User: The target is a bacterial DUF362 domain-containing protein.

Target sequence: MEYSLQGGVCQNSSRKTCYKVEVPGAKSLKKTAVHELVLESDVLINIPVLKNHRGTHLTIAMKNLMGIVWDRLAYHSNDLDQCIADFCLYKKPDLNIVDAYRVMMKDGPQGSVPGNAVLKKTLLISEDLVAIDAAATKIFGMKPEEVRYIKVANELGIGNMNLNELKIKKHVIS

Starting minibinder: DDDDEDDENTVFIIEPAPNAADNPNARVHPRLKNLRARVRATRDENGEEVLIVRMIYRGRRFRIEAGGPDGPKARELSPDEQ

The two are predicted to dock like this:
Amino acid sequence: MEYSLQGGVCQNSSRKTCYKVEVPGAKSLKKTAVHELVLESDVLINIPVLKNHRGTHLTIAMKNLMGIVWDRLAYHSNDLDQCIADFCLYKKPDLNIVDAYRVMMKDGPQGSVPGNAVLKKTLLISEDLVAIDAAATKIFGMKPEEVRYIKVANELGIGNMNLNELKIKKHVIS
Amino acid sequence: DDDDEDDENTVFIIEPAPNAADNPNARVHPRLKNLRARVRATRDENGEEVLIVRMIYRGRRFRIEAGGPDGPKARELSPDEQ
Repeated sequence: MEYSLQGGVCQNSSRKTCYKVEVPGAKSLKKTAVHELVLESDVLINIPVLKNHRGTHLTIAMKNLMGIVWDRLAYHSNDLDQCIADFCLYKKPDLNIVDAYRVMMKDGPQGSVPGNAVLKKTLLISEDLVAIDAAATKIFGMKPEEVRYIKVANELGIGNMNLNELKIKKHVIS
Repeated sequence: DDDDEDDENTVFIIEPAPNAADNPNARVHPRLKNLRARVRATRDENGEEVLIVRMIYRGRRFRIEAGGPDGPKARELSPDEQ
């Protein structure tokens, strides 16, 4: 069985079954509840949209995984950035594809507005959650270390935020 | 053409750095990232540019429509689809 995360939520079923899981090695998110499809899938492809969002500054691949967490209150009641990174100790997607084609750079008073999007015309593809999020911050115009959950995930050994230590293949599409 | 304008579509594939297993004698590398992807630009039904990613990942075939204003759409291709 397989499924994909798209736009933040991986939910194709009306089933309301969740499972409590432990996150060994977590610093804040020691236990959580996930949708049963997470436990049943053999391939997880995570396809977030790069955007600025209130609360965490950026929504990228690791934050997008909150879409498969049943009880997000635990994230907000604790350290949100730490919990985002901690969850990746439990479950990592097999592949990540970051949609950075139209990037919402800032929110207005009423949330996202069309005039805030910038065409970057870019896709990122990687199996490394930390690396792809680090690369996404560069597309957005930030440094990876400015996004705390990226830094924390790197320290936890989830992936490698240092782009100089990675092989990055660039393909230009006509 | 306007070859001084940078309006091109770009795909970055980010992999771990090569390790000792990447030597010339490692022709049988069982855990290479089995990603083959082709990306092309096209227009959706509203005339907006989108990118179509057709990929083979771990022996399975996928089609992702990305870059559109409504966000990405993805599905696995059946054996009957080319």

Expert: All structures and binding effects here are computed, not measured, and may be mistaken.

User: For the first trial, evaluate how tyrosine in place of the binder's Phe62 affects affinity.

Expert: No discernible effect is predicted. Both rings rest against the target's Glu2 and Ile45. Tyrosine adds a hydrogen bond to Glu2, but binder contacts with the target's Val43 and Ile97 disappear, perhaps offsetting it. Phe62 stays.

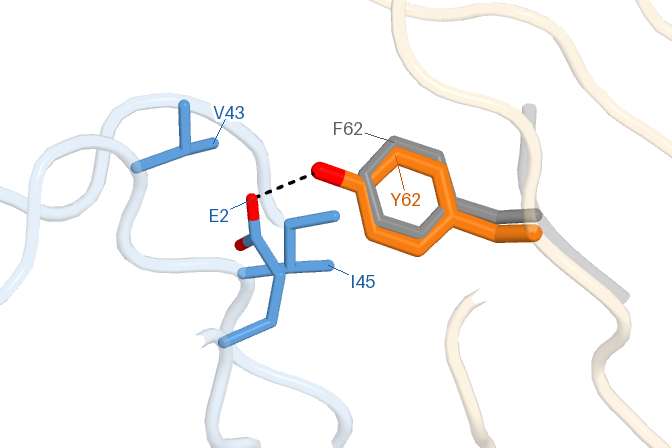
Tyrosine in place of Phe62 near Glu2, Val43 and Ile45, with the old side chain gray, the new one orange and target residues blue. Each close-up shows one of several predicted models, with close polar atoms joined by dashes; the discussion ignores those that don't recur across predictions.

User: Do tyrosine in place of Phe12, proline in place of Lys33 and lysine in place of Arg58 together sacrifice binding strength?

Expert: No, predicted strength improves, making this the best design so far. Tyr12 keeps phenylalanine's strand pairing with the target's Leu123 and Ile125 and its packing against Thr122, Leu124, Ile168 and Lys170. Lys58 preserves the salt bridge to the target's Asp94, while loop position 33 makes no lasting contact either way. These contacts don't explain the gain, and no single edit can be credited.

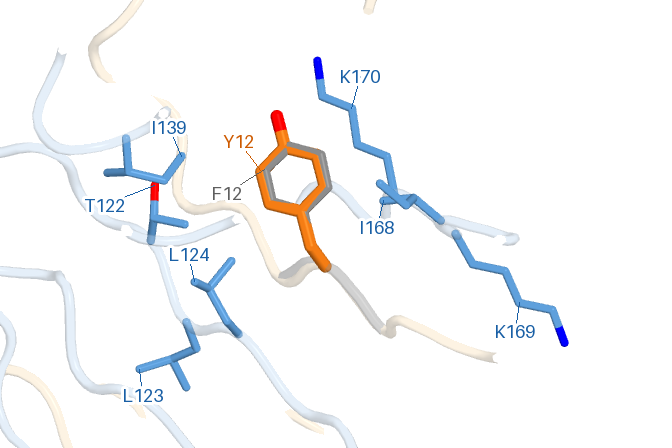
Tyrosine in place of Phe12, near the target's Thr122, Leu124, Ile168 and Lys170.

User: Does binding get worse or better with arginine in place of Pro69?

Expert: Most likely neither, by prediction. Both loop residues lie against the target's Arg102. Arginine brings a like charge close, apparently at little cost, but Pro69 remains.

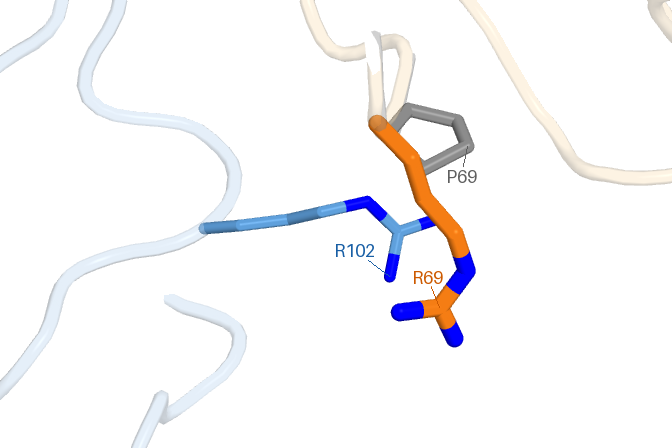
Arginine in place of Pro69, beside the target's Arg102.

User: Evaluate the effect of glutamine in place of Ala17.

Expert: Computed affinity hardly changes. Alanine in this loop touches the target's Leu166, and the longer glutamine also reaches Glu165. The extra reach brings no evident benefit, so Ala17 stays.

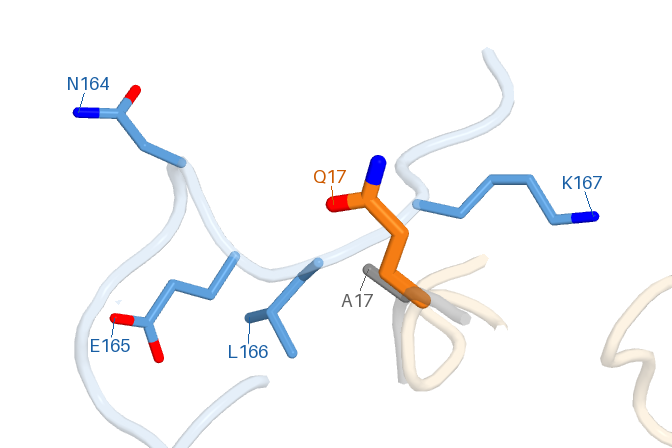
Glutamine in place of Ala17, near the target's Glu165 and Leu166.

User: Does lysine in place of Ala66 sacrifice strength?

Expert: Yes, the predicted loss is large. Alanine sits on a strand against the target's Leu123. Lysine adds packing with Tyr101 and a salt bridge to Asp99, but the binder's Gly67 loses its backbone hydrogen bonds to Asp99 and Arg102, and its Leu51 leaves Tyr101. The long side chain probably crowds its neighbors off the target. The edit is dropped.

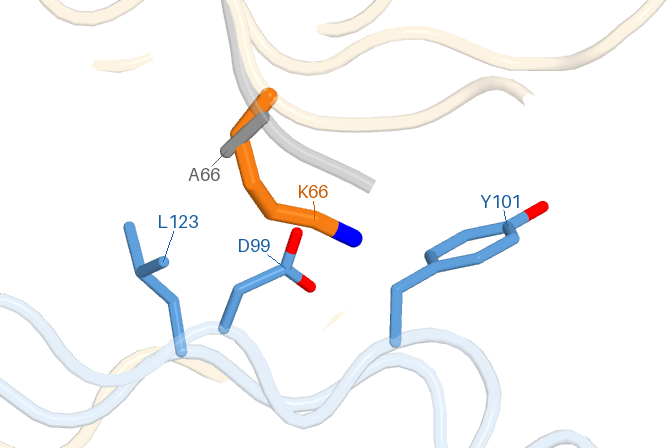
Lysine in place of Ala66, among the target's Asp99, Tyr101 and Leu123.

User: Is binding worse or better with aspartate in place of Glu48?

Expert: Probably neither, as modelled. The shorter aspartate only grazes the target's Arg102, giving up glutamate's salt bridge, which therefore seems to contribute little. Glu48 is retained.

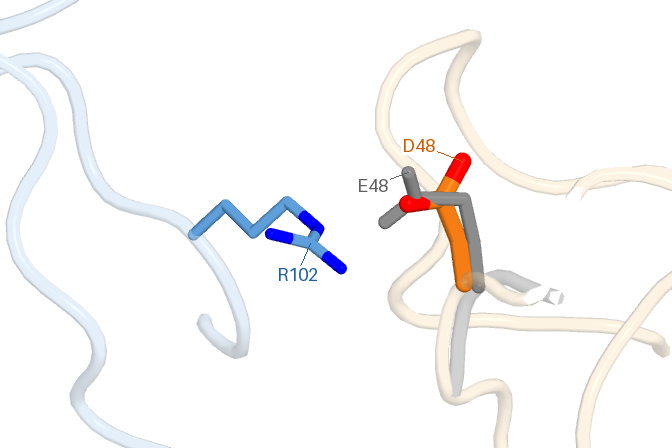
Aspartate in place of Glu48, near the target's Arg102.

User: Evaluate serine in place of Ala74.

Expert: No clear change in affinity is expected. Alanine merely brushes the target's Ile47, whereas serine hydrogen-bonds to Ser4 and Gln6. Such bonds may only replace ones to water, and the binder's Ile64 also loses touch with the target's Ile97. Ala74 stays.

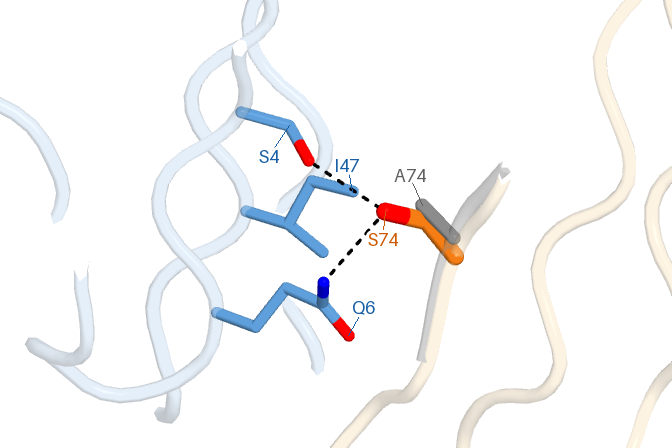
Serine in place of Ala74, near the target's Ser4, Gln6 and Ile47.

User: Do arginine in place of Tyr12, valine in place of Glu15 and alanine in place of Leu51 sacrifice strength?

Expert: Yes, predicted strength falls, and the binder sits differently. Position 12 loses its strand pairing and aromatic packing. Position 15 loses its backbone bond to the target's Lys167 and salt bridge to Lys169. Ala51 still touches the target's Tyr101 but no longer Leu123. Disruption of the pairing strand is a plausible cause, though the edits cannot be separated. None is kept.

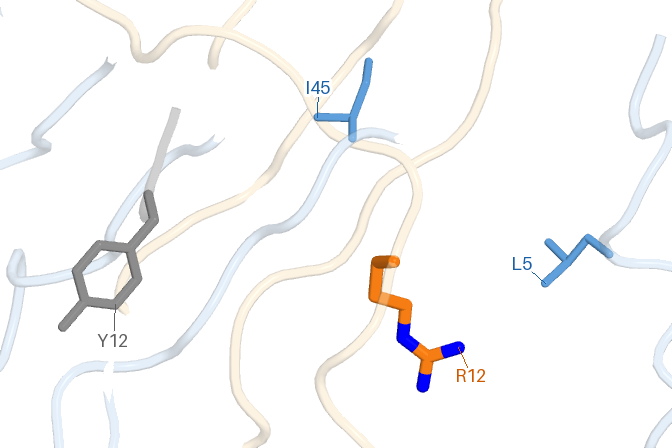
Arginine in place of Tyr12 near the target's Leu5 and Ile45, with the earlier binder overlaid on the variant's pose.

User: Is binding worse or better with serine in place of Asp7, lysine in place of Glu48 and leucine in place of Phe62?

Expert: Most likely neither, the predictions suggest. Ser7 keeps the backbone bond to the target's Lys121, Lys48 forfeits the Arg102 salt bridge, and Leu62 covers Ile45 as phenylalanine does. Position 62 thus seems to need only some hydrophobic bulk. The best design so far stands.

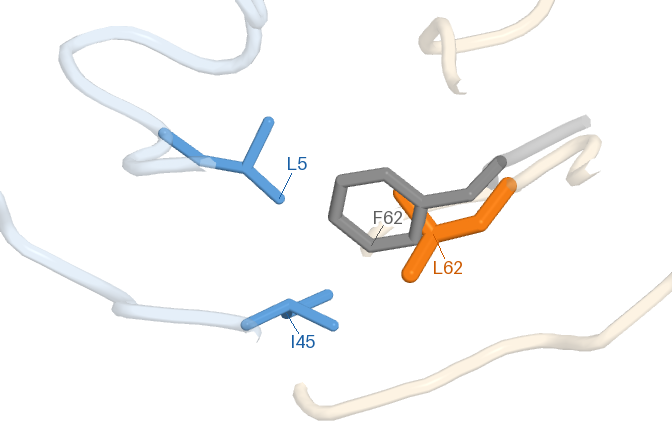
Leucine in place of Phe62, near the target's Leu5 and Ile45.

User: Evaluate the effect of proline in place of Val11.

Expert: Predicted affinity increases, and this becomes the best design so far. Valine, just before the binder's first strand, touches the target's Leu123, Ile125 and Ile173 and pairs with the backbone of His171. With proline the pose shifts: it nestles against Ala135, Leu166 and Ile168 and pairs with Lys169.

The adjoining segment slides too. The binder's Asn9 leaves the target's Ile173 for Asp128, and its Ile14 now pairs with Leu123. Proline lacks a backbone NH, which may disfavor the old alignment, while its ring suits the new hydrophobic patch.

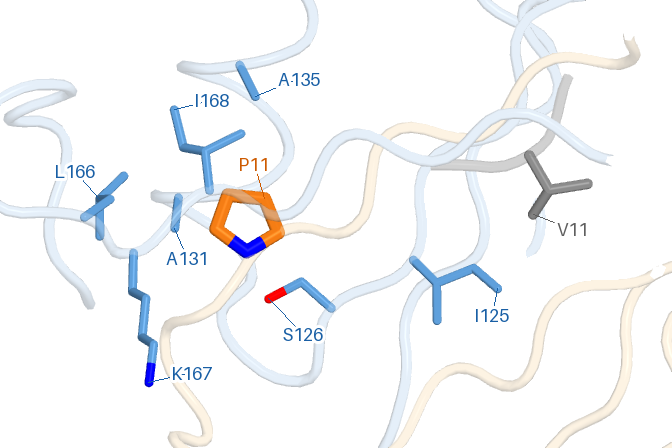
Proline in place of Val11 near the target's Ala135, Leu166 and Ile168, with the earlier binder overlaid on the variant's pose.

User: Do alanine in place of Glu8, isoleucine in place of Ala26 and isoleucine in place of Leu51 sacrifice strength?

Expert: No, computed strength is preserved. Ala8 removes a like charge beside the target's Glu127 and keeps the backbone bond to Ser126. Ile26 touches the target's Ile173 and Ser174 as alanine does, and Ile51 adds Leu123 to its Tyr101 contact. With no net gain, none is adopted.

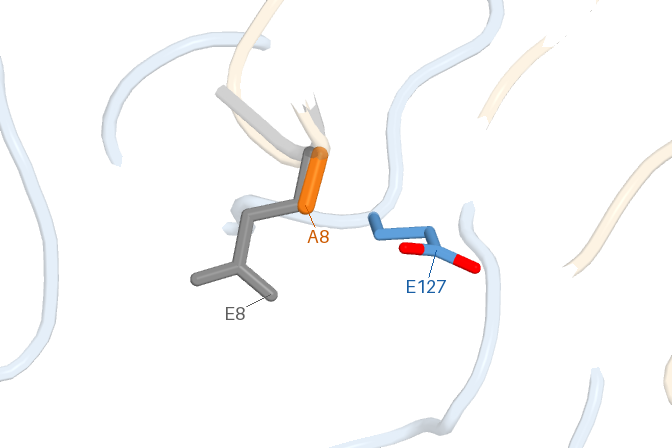
Alanine in place of Glu8, beside the target's Glu127.

User: Is binding worse or better with aspartate in place of Glu8, lysine in place of Arg60 and phenylalanine in place of Glu76?

Expert: Neither, most likely, according to the predictions. Asp8 lets go of the target's Ser126, Glu127 and Asp128. Lys60 abandons arginine's salt bridge to Asp42 and contact with Val43 for the target's Glu2, which position 76 now reaches too. Either the lost contacts matter little or the new ones compensate. The edits are set aside.

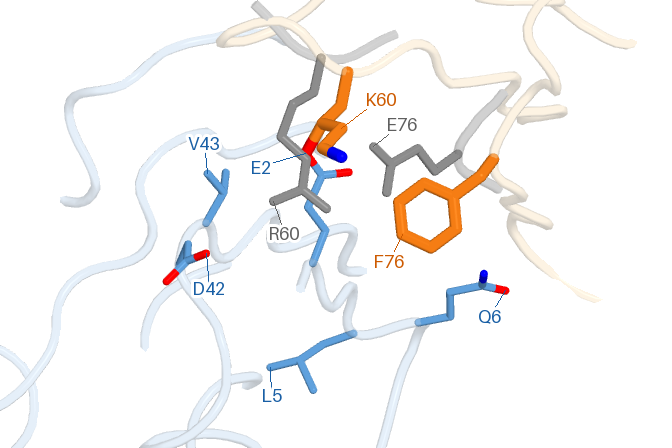
Lysine in place of Arg60 and phenylalanine in place of Glu76, near the target's Glu2, Asp42 and Val43.

User: Evaluate methionine in place of Arg27.

Expert: Modelled affinity is about the same. Both loop residues only skim the target's Ile173 and Ser174, so removing the charge probably matters little. Arg27 stays.

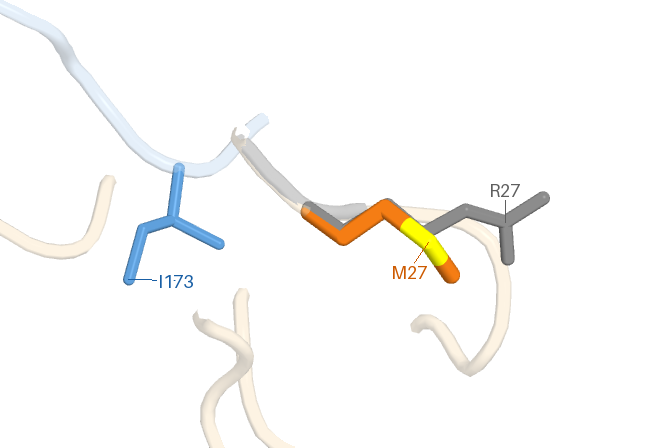
Methionine in place of Arg27, near the target's Ile173.

User: Do phenylalanine in place of Pro16, aspartate in place of Asn34 and lysine in place of Ile64 sacrifice strength?

Expert: Yes, predicted strength drops sharply, and no reliable bound arrangement emerges. Beforehand, Pro16 rests on the target's Lys121, Asn34 hydrogen-bonds to Glu127, and Ile64 sits against Ile47 and Ile97. Aspartate could repel Glu127, lysine could bury a charge among isoleucines, and phenylalanine might not fit, but the cause remains unresolved. All are discarded.

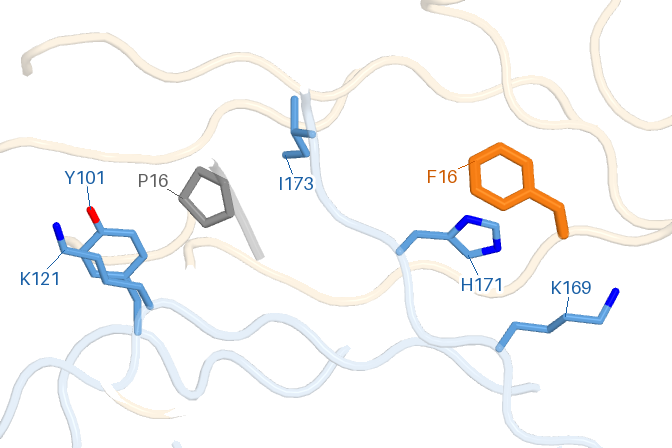
Phenylalanine in place of Pro16 near the target's Tyr101, Lys121 and His171, with the variant overlaid on the earlier pose.

User: Is binding worse or better with tryptophan in place of Ile14?

Expert: Much worse, by prediction, so Ile14 stays. Isoleucine pairs with the target's Leu123 backbone and touches Ile173. Tryptophan keeps both and adds packing against Leu123, Ile125 and His171. However, the binder's Leu32 loses the target's Ser126 and Glu127, and its Glu8 loses the Asp128 backbone bond. The bulky ring may wedge the surfaces apart.

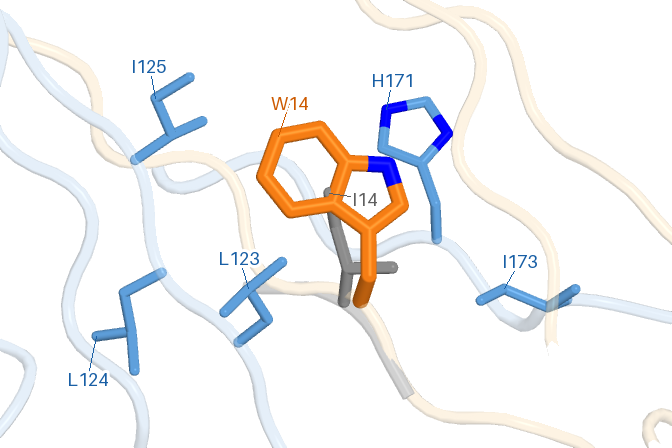
Tryptophan in place of Ile14, among the target's Leu123, Ile125, His171 and Ile173.

User: Which design is best overall, and what does this target want?

Expert: The best carries Pro11, Tyr12, Pro33 and Lys58. It is predicted to bind far better than the start, with a confidently modelled interface.

Final sequence: DDDDEDDENTPYIIEPAPNAADNPNARVHPRLPNLRARVRATRDENGEEVLIVRMIYKGRRFRIEAGGPDGPKARELSPDEQ

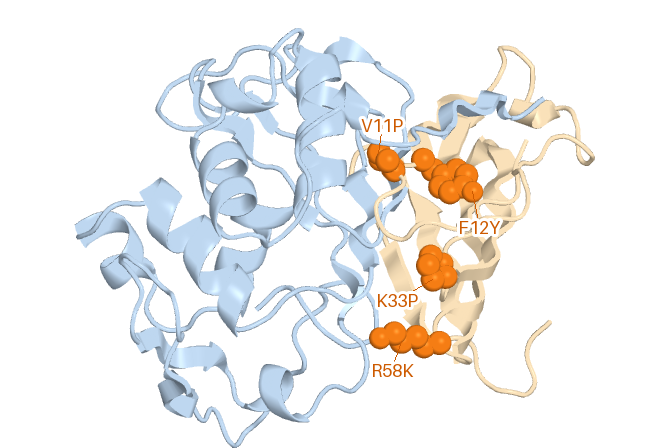
The final complex, with the target pale blue, the binder pale orange and side chains differing from the start as orange spheres.

The predictions favor backbone pairing of binder residues 11 to 15 with the target's Leu123, Ile125, Lys169, His171 and Ile173, with proline at 11 against a hydrophobic patch and a moderate side chain such as isoleucine at 14.

On the other strands, the binder's Met55, Tyr57, Phe62 and Ile64 cover the target's hydrophobic surface around Val43, Ile45, Ile47, Leu95 and Ile97. Tyr57 also makes hydrogen bonds, and Lys58 pairs with the target's Asp94. A small residue at 66 appears to let Gly67 reach the target's Asp99 and Arg102. Binder positions 27, 48, 62, 69 and 74 tolerate the substitutions tried.

The predictions argue against bulk at 14 and 66, even when it adds contacts. Less certainly, since those edits come in groups, they discourage charge at 64, an acid at 34 and arginine at 12.